# Designing a minibinder for a bacterial putative ATP/GTP-binding protein

The target is a putative ATP/GTP-binding protein from bacteria.

Target sequence: MTWASRSEGTGQTSTPEELLGAAHAACFSMAFAKVLGDEGTPPETIQATAAVTFSQGTGITGSHLLVSATVPGLTSERFAELAEQAKQNCPVSVALAGVTVTLEASLA

Starting binder: HPAEFTFRFTVENTREQLEEFSDPEEQRKMVKVAVAAVALAREGGEDALRRVLEAISELSPPAQEVFRRALGRR

Modelled complex:
């Protein structure tokens, strides 16, 4: 099975920002699925968007993760805690020195 | 004011797909892609681009498909 993916930027050409976004969203999804599984509440679906910000003169300055997931048996409070853990534990998030990583996660 | 641009990329996965890709080794390979992409954004150039493409090529085929759409239809 293949990953479903979609570019929502300008849609013109591959940019480093789109490549970072793809890697970050995919990595977060993997990390979140593992965290949810270890909790005993594996996800049914995860939709993750990485909104990557580029500032002229500086480069890539931010990656904002927008996540919606269906997780049977999980409270909204615990969901938010686990999503934050996934952001902090995501190897891409850890590796991105100088890039502000933020998260908005919703239990669908 | 410096111009800012935002680029969004969305990945959607079902439980079955997520179970295929929860491998820590695959996550580490994604780090290589991400680091190379940041370097490409900062520096540009043929070597930086090559490093991104090489990093992507080391991913499993399903993970490479994520990048096929991001690499565009030039």
């Amino acid at each position: 099975m293949t990953w479903a993916s979609r570019s929502e930027g300008t849609g013109q050409t591959s940019t480093p920002e789109e490549l970072l976004g793809a890697a970050h969203a995919a990595c977060f999804s993997m990390a979140f699925a593992k965290v949810l599984g270890d909790e005993g509440t594996p996800p049914e679906t995860i939709q993750a968007t990485a909104a990557v910000t580029f500032s002229q003169g500086t480069g890539i300055t931010g990656s904002h993760l927008l996540v919606s997931a269906t997780v049977p048996g999980l409270t909204s409070e615990r969901f938010a805690e686990l999503a934050e853990q996934a952001k902090q534990n995501c190897p891409v998030s850890v590796a991105l020195a100088g890039v502000t990583v933020t998260l908005e996660a919703s239990l669908a | 004011h410096p111009a800012e641009f935002t680029f969004r990329f969305t990945v959607e996965n079902t439980r079955e797909q997520l179970e295929e890709f929860s491998d820590p080794e695959e996550q580490r390979k994604m780090v290589k892609v991400a680091v190379a992409a940041v370097a490409l954004a900062r520096e540009g150039g043929e070597d930086a681009l090559r490093r991104v493409l090489e990093a992507i090529s080391e991913l499993s085929p399903p993970a490479q498909e994520v990048f096929r759409r991001a690499l565009g239809r030039r």

All structures and binding outcomes here are computational predictions, and none has been measured.

## The paired strand and the first helix

What does F5N+T6I+L18I+R69N do to the starting binder?

The predicted effect is neutral, so the start remains the incumbent, the best design so far. Binder N5 keeps the backbone hydrogen bond to target F54, which needs no particular side chain. Binder I18 loses target S29 but still touches A33 and I46, while N69 lets go of target S5. These losses appear tolerable together.

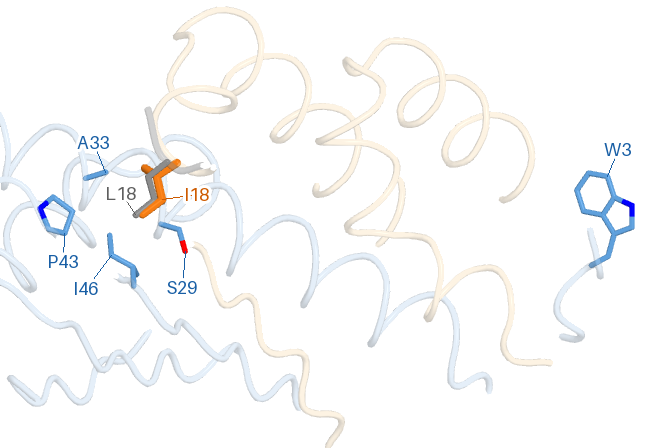
L18I beside target S29, A33 and I46, with the old side chain gray, the new one orange and target residues blue. Dashes in these pictures mark polar contacts in a single prediction; the discussion ignores those that don't recur across predictions.

How do two aromatic mutations, F5Y+L18F, fare?

Their predicted effect is also neutral. Binder Y5 adds a hydrogen bond to target E17, and F18 trades target S29 for P43 and T45. New contacts need not make a better design, and neither mutation is kept.

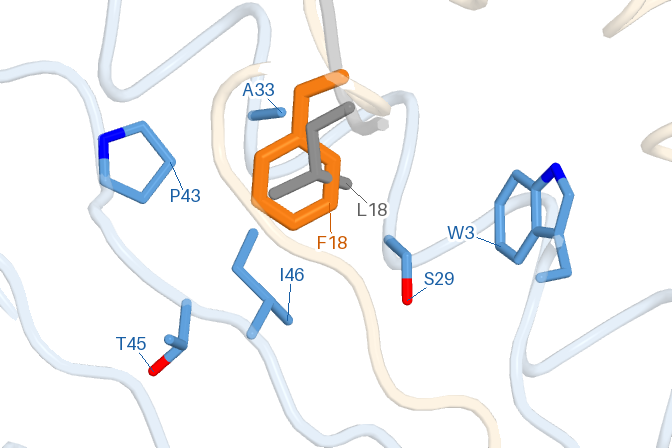
L18F among target S29, A33, P43, T45 and I46.

What follows from R8L alone?

The prediction is essentially unchanged, and the incumbent stays. Leucine rests against target E8, T49 and A51 as arginine does, although the backbone hydrogen bond to E8 disappears. Neither that bond nor the positive charge seems essential at this strand position.

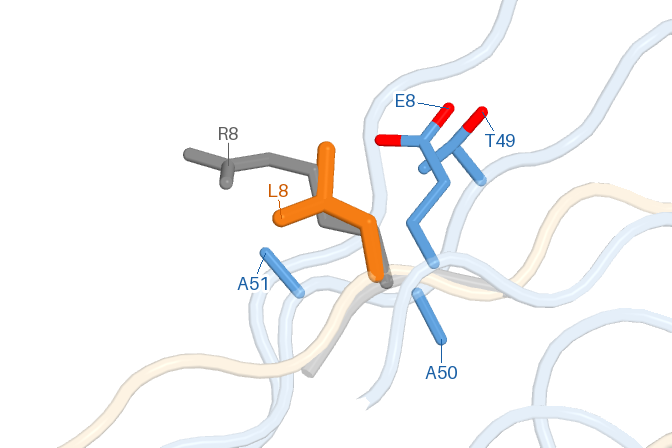
R8L next to target E8, T49, A50 and A51.

Farther along the strand, what does V11P+N13F do?

This step is neutral in prediction and is not kept. Both positions lose target W3 but preserve their backbone pairing, and binder F13 reaches A26 and S29 on a target helix. Either both mutations matter little, or one offsets the other.

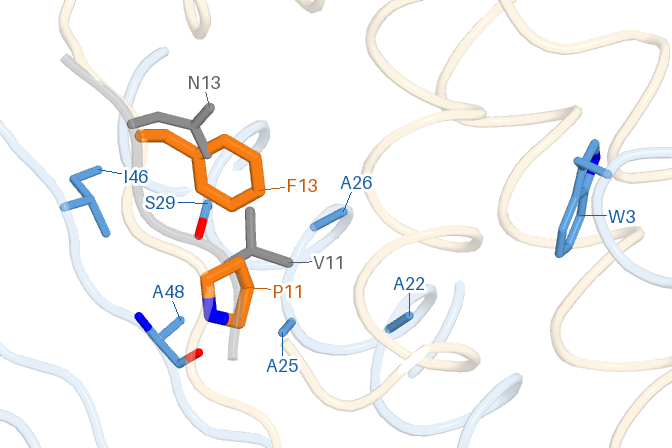
V11P+N13F with target W3, A25, A26, S29, I46 and A48.

What happens with F5N+R15I?

No appreciable effect is predicted, and the incumbent stands. Binder N5 again pairs with target F54. In the first helix, I15 gives up arginine's salt bridge and backbone bond to target E44 and touches only P43, suggesting that this polar network is dispensable here.

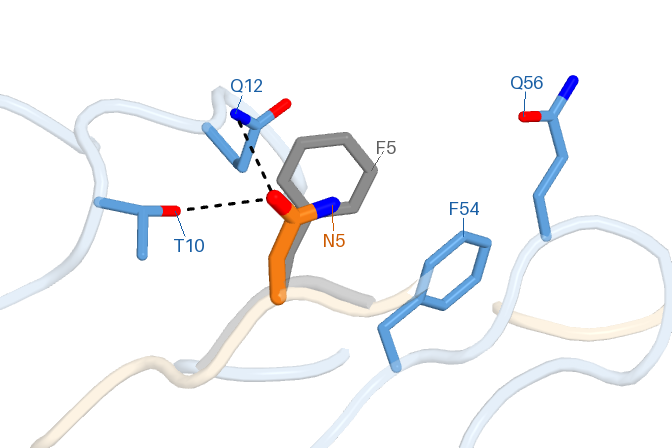
F5N near target T10, Q12, F54 and Q56.

What does N13Y do by itself?

The predicted effect is positive, and Y13 joins the incumbent. Tyrosine keeps the backbone bond to target I46 and exchanges contact with W3 for A26 and S29. Its ring probably covers that helix surface better than the small, polar asparagine. Phenylalanine reaches the same residues without a gain in V11P+N13F, so either the proline masks a benefit or tyrosine's hydroxyl matters.

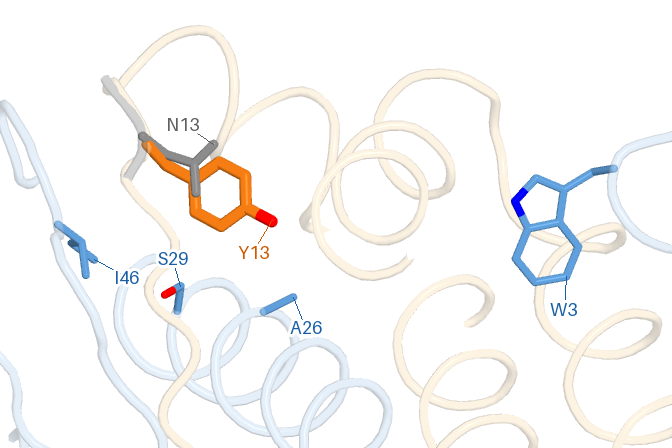
N13Y beside target W3, A26, S29 and I46.

## The helical face and the strand beside it

How does the new incumbent respond to A34M+L53V?

The predicted effect is strongly negative, and the pair is dropped. Binder A34, in the second helix, touches only target V92; methionine also reaches L20, A95 and L96. Meanwhile binder V38 loses target L20, and binder A41 loses target I60. The longer side chain may wedge the surfaces apart, though V53, with no steady target contact, could instead disturb the binder's fold.

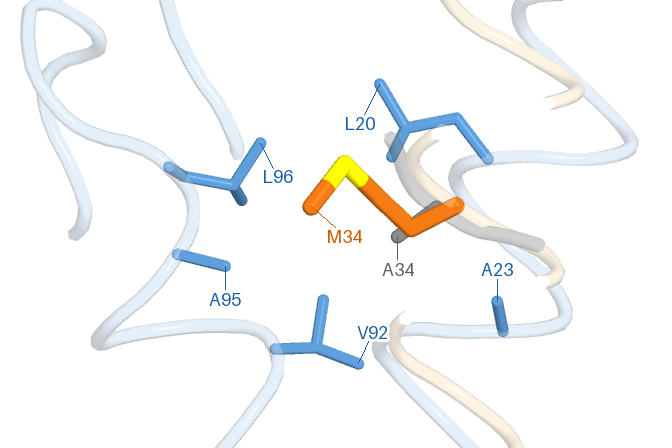
A34M among target L20, A23, V92, A95 and L96.

What comes of R8P+V66T?

The pair has a positive predicted effect and is carried forward. Binder P8 retains target A51 but loses T49, and T66 only grazes the target A22 that valine rests against. Binder R15 regains a salt bridge to target E44. The thinner local contacts do not explain the gain; proline might usefully stiffen the strand, but neither mutation is tested alone.

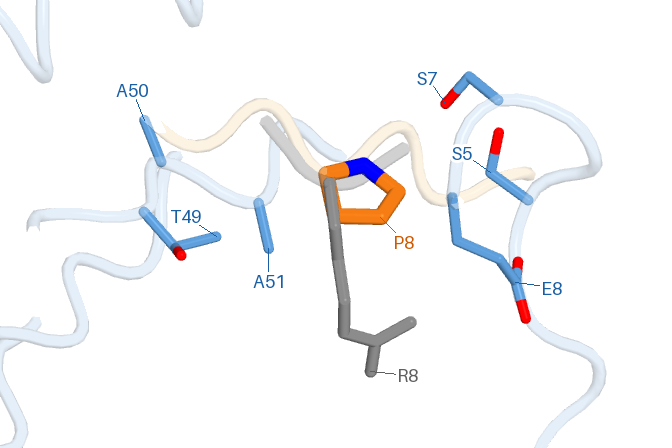
R8P near target E8, T49, A50 and A51.

What is the result of V11L+Y13T+A41F+I56Y?

A large negative effect is predicted, so the incumbent holds. Binder T13 loses the ring's contacts with target A26 and S29, a plausible cost given the N13Y result. The other side chains find new partners: L11 reaches target A26, F41 adds target E17, F54 and G59, and Y56 meets target W3. Their bulk could also be a liability.

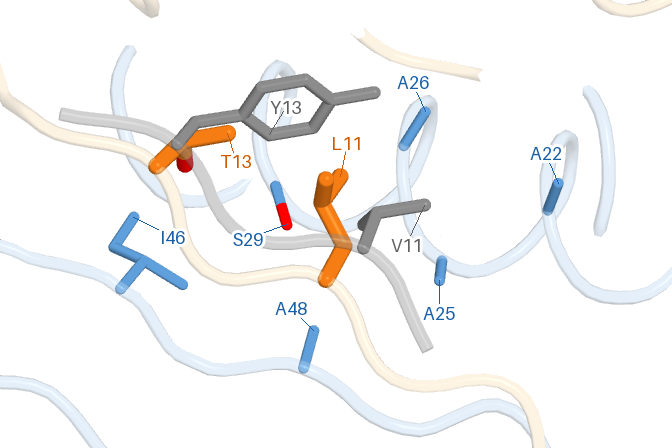
V11L+Y13T with target A25, A26, S29, I46 and A48.

Where does F7P+P8A+F9Y+F67I lead?

It leads to a strongly negative predicted effect and is discarded. Binder P7 loses target T15, while Y9 gains a hydrogen bond to target E18 but leaves A22. Binder A8 and I67 keep their predecessors' partners. Removing two aromatic rings may loosen the packing, and a partly buried hydroxyl may be costly, but these causes cannot be separated.

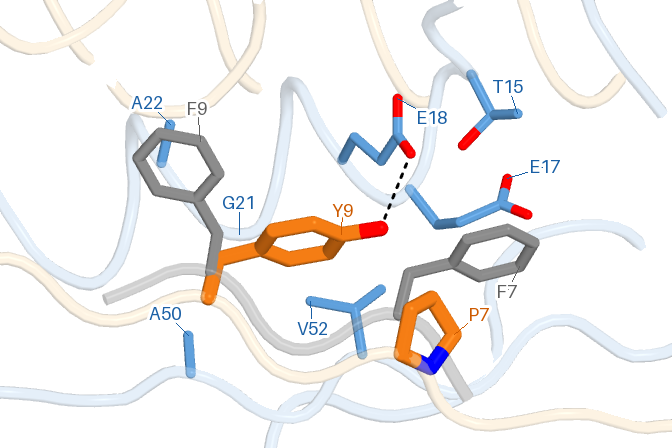
F7P+F9Y beside target T15, E17, E18, G21 and A22.

How does P8R+V11N+R15P+A41E compare with the incumbent?

Its predicted effect is negative, and nothing is kept. Polar N11 loses valine's nonpolar contacts with target A25 and A48, and binder P15 loses the salt bridge and backbone bond to target E44. Binder E41 brings a negative charge close to target E17, where repulsion is likely. Restored R8 still touches target A51.

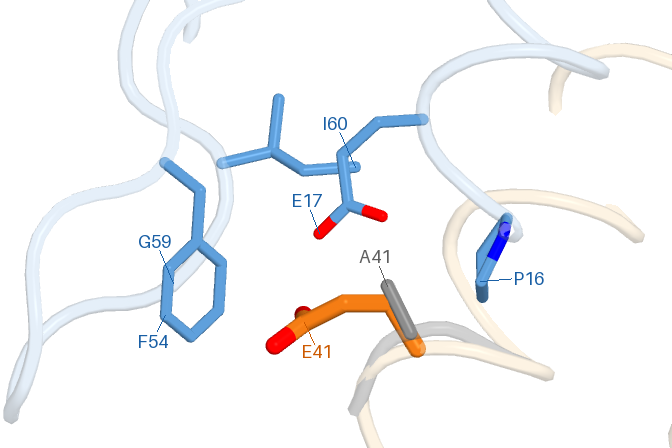
A41E among target P16, E17, F54, G59 and I60.

What about A3I+R15V+F21D+A41V?

The effect is again predicted to be negative, leaving the incumbent in place. Binder I3 adds contact with target Q56, but V15 forfeits the salt bridge to target E44. Binder D21 sets a charge against nonpolar target M30, probably a poorer match than phenylalanine. V41 additionally meets target E17 and F54 and may crowd the site.

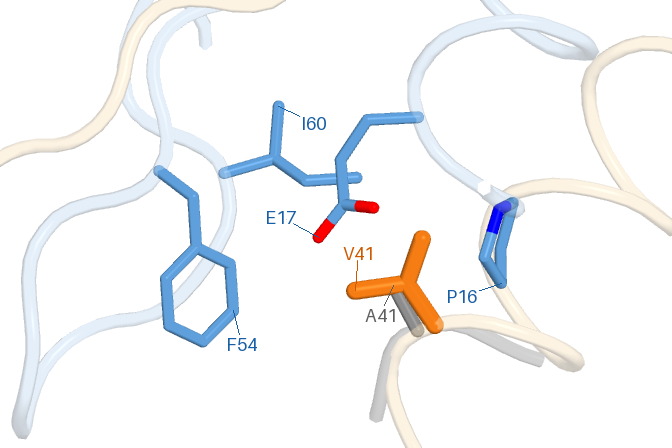
A41V next to target P16, E17, F54 and I60.

What do the two valines of F21V+A34V bring?

They bring a negative predicted effect and are dropped. Binder V21 still touches target M30. V34 gains target L20, but binder A37 and V38 both lose it, and binder V33 loses target A23. As with methionine, extra bulk at position 34 may lift its neighbors away, although the missing ring at 21 could contribute.

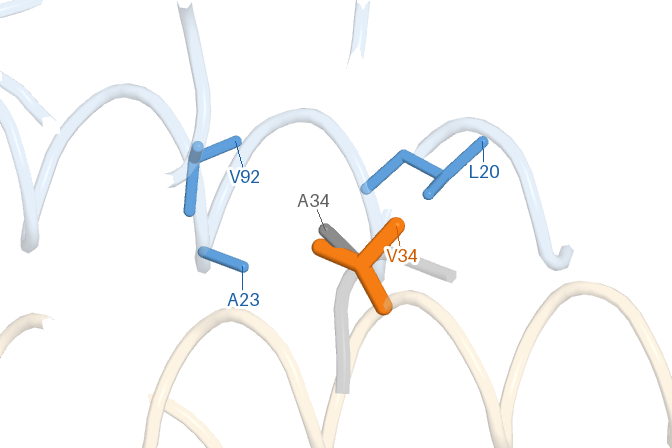
A34V with target L20, A23 and V92.

## Across the strand and its flanking helices

How does E4R+T6L+F9W+Q27M turn out?

The predicted effect is positive, and all four mutations enter the incumbent. Binder W9 keeps target G21, A22 and the backbone bond to A50 while adding E18. Glycine and alanine plausibly leave room on that helix for a broad ring. Binder R4 adds target S55, L6 moves from target A51 to T53, and M27 offers a less polar side chain to the same target C27, M30, A31 and P91. The credit belongs to the set.

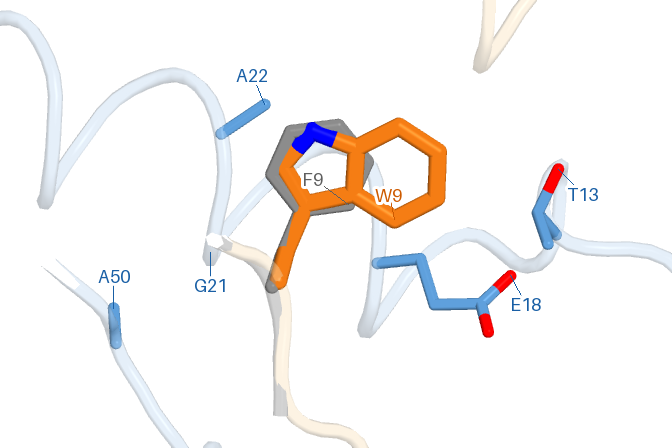
F9W beside target T13, E18, G21, A22 and A50.

What difference does E12N+R73L make?

The predicted effect is neutral, and the pair is not adopted. Binder N12 adds a hydrogen bond to target Q47, perhaps merely replacing one with water. Binder position 73, in the terminal loop, has no steady target contact before or after.

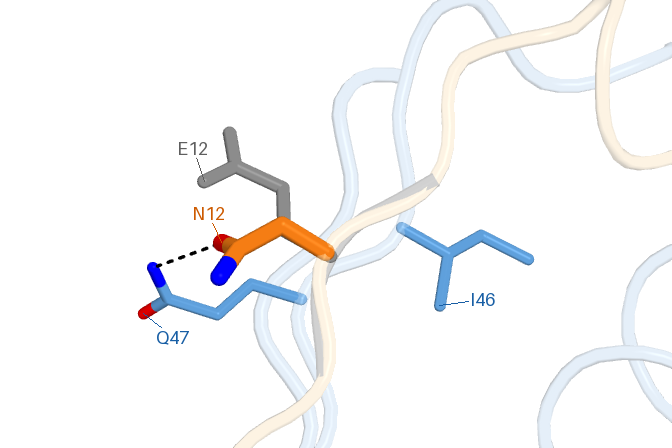
E12N next to target I46 and Q47.

What happens under R15S+L18Q+A37G+F67A?

This step has a strongly negative predicted effect and is rejected. Binder S15 retains only its backbone bond to target E44, and Q18 leaves target S29, A33 and I46. Binder G37 loses firm contact with target L19 and L20, while A67 abandons target A22 and A23 for W3. The binder shifts on the target, probably because several supports go at once.

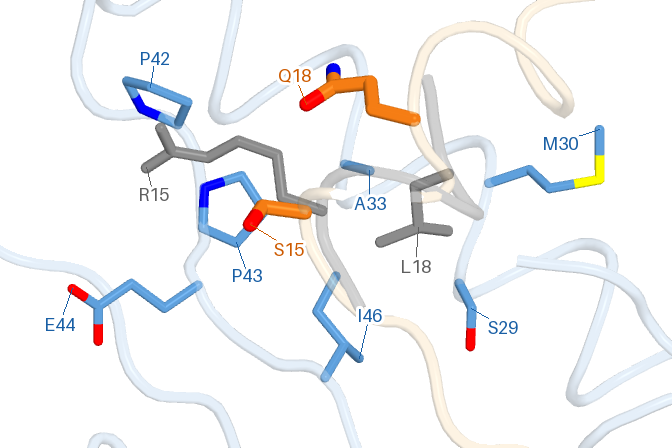
R15S+L18Q near target S29, A33, P42, P43, E44 and I46.

How does the all-hydrophobic exchange V11L+M30V fare?

A negative effect is predicted, so the incumbent remains. Binder L11 gains target A22 and A26 but no longer nestles against A48, though their backbone bond survives. Binder V30 loses target A26, and binder T66 loses target A22. Shape therefore seems to matter as well as hydrophobicity, at one position or both.

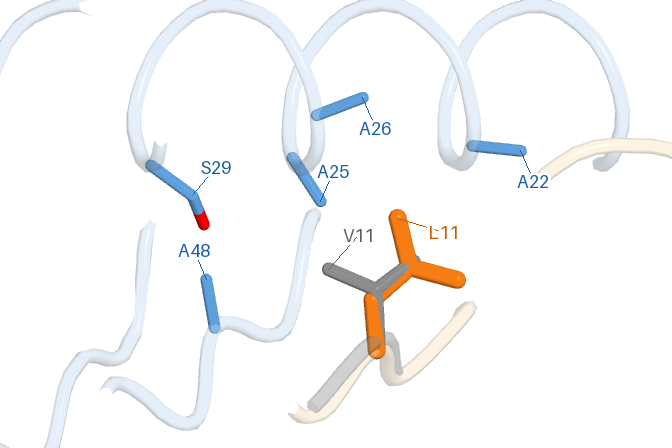
V11L among target A22, A25, A26, S29 and A48.

What does P8L+Y13A+F67V+A70L do?

Its predicted effect is strongly negative, and it is not kept. Binder L8 gains a backbone bond to target R6 and contacts with E8 and T49, but the binder as a whole moves. A13 loses target A26 and S29, V67 leaves target A22 and A23, and L70 finds no steady partner. The two lost rings are likely contributors.

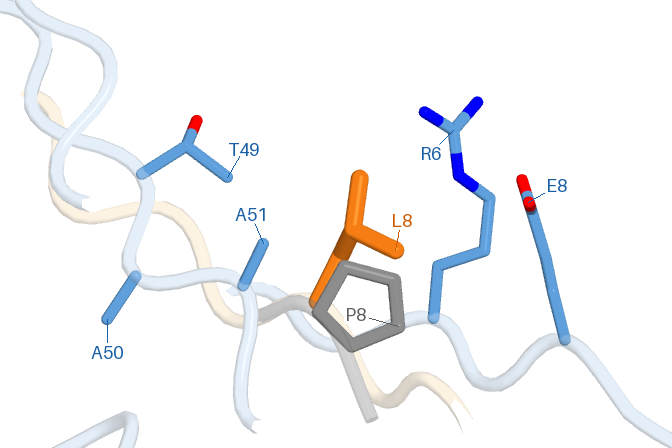
P8L beside target R6, E8, T49, A50 and A51.

## The whole interface

The best design carries E4R+T6L+R8P+F9W+N13Y+Q27M+V66T, whose combined predicted effect relative to the start is strongly positive. Its interface is modelled with confidence.

Final binder: HPARFLFPWTVEYTREQLEEFSDPEEMRKMVKVAVAAVALAREGGEDALRRVLEAISELSPPAQETFRRALGRR

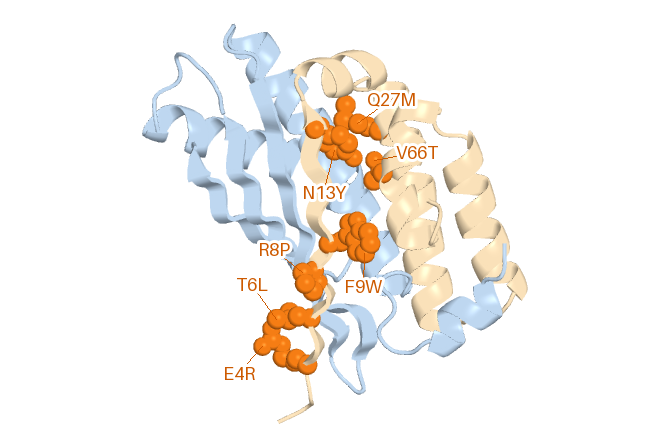
The final complex, with the target pale blue, the binder pale orange and side chains that differ from the start as orange spheres.

The predictions favor a binder strand whose backbone pairs with target I46, A48, A50, V52 and F54 while its side chains cover the adjacent helix. The clearest preference is tyrosine at binder position 13, against target A26 and S29. Combined mutations also support F7, a broad ring such as W9, and compact, nonpolar V11.

On the binder's helices, they favor nonpolar F21, M27 and M30 around target M30, and F67 against target A22 and A23. Alanine appears to suit binder position 34, facing target V92, and position 41, facing target P16. Binder positions 5, 8, 12, 15 and 18 tolerate at least some change.

The predictions argue against enlarging binder A34 or A41, removing the rings at 13 or 67, and placing acidic side chains beside target E17 or M30, although each of these warnings rests on steps with several mutations.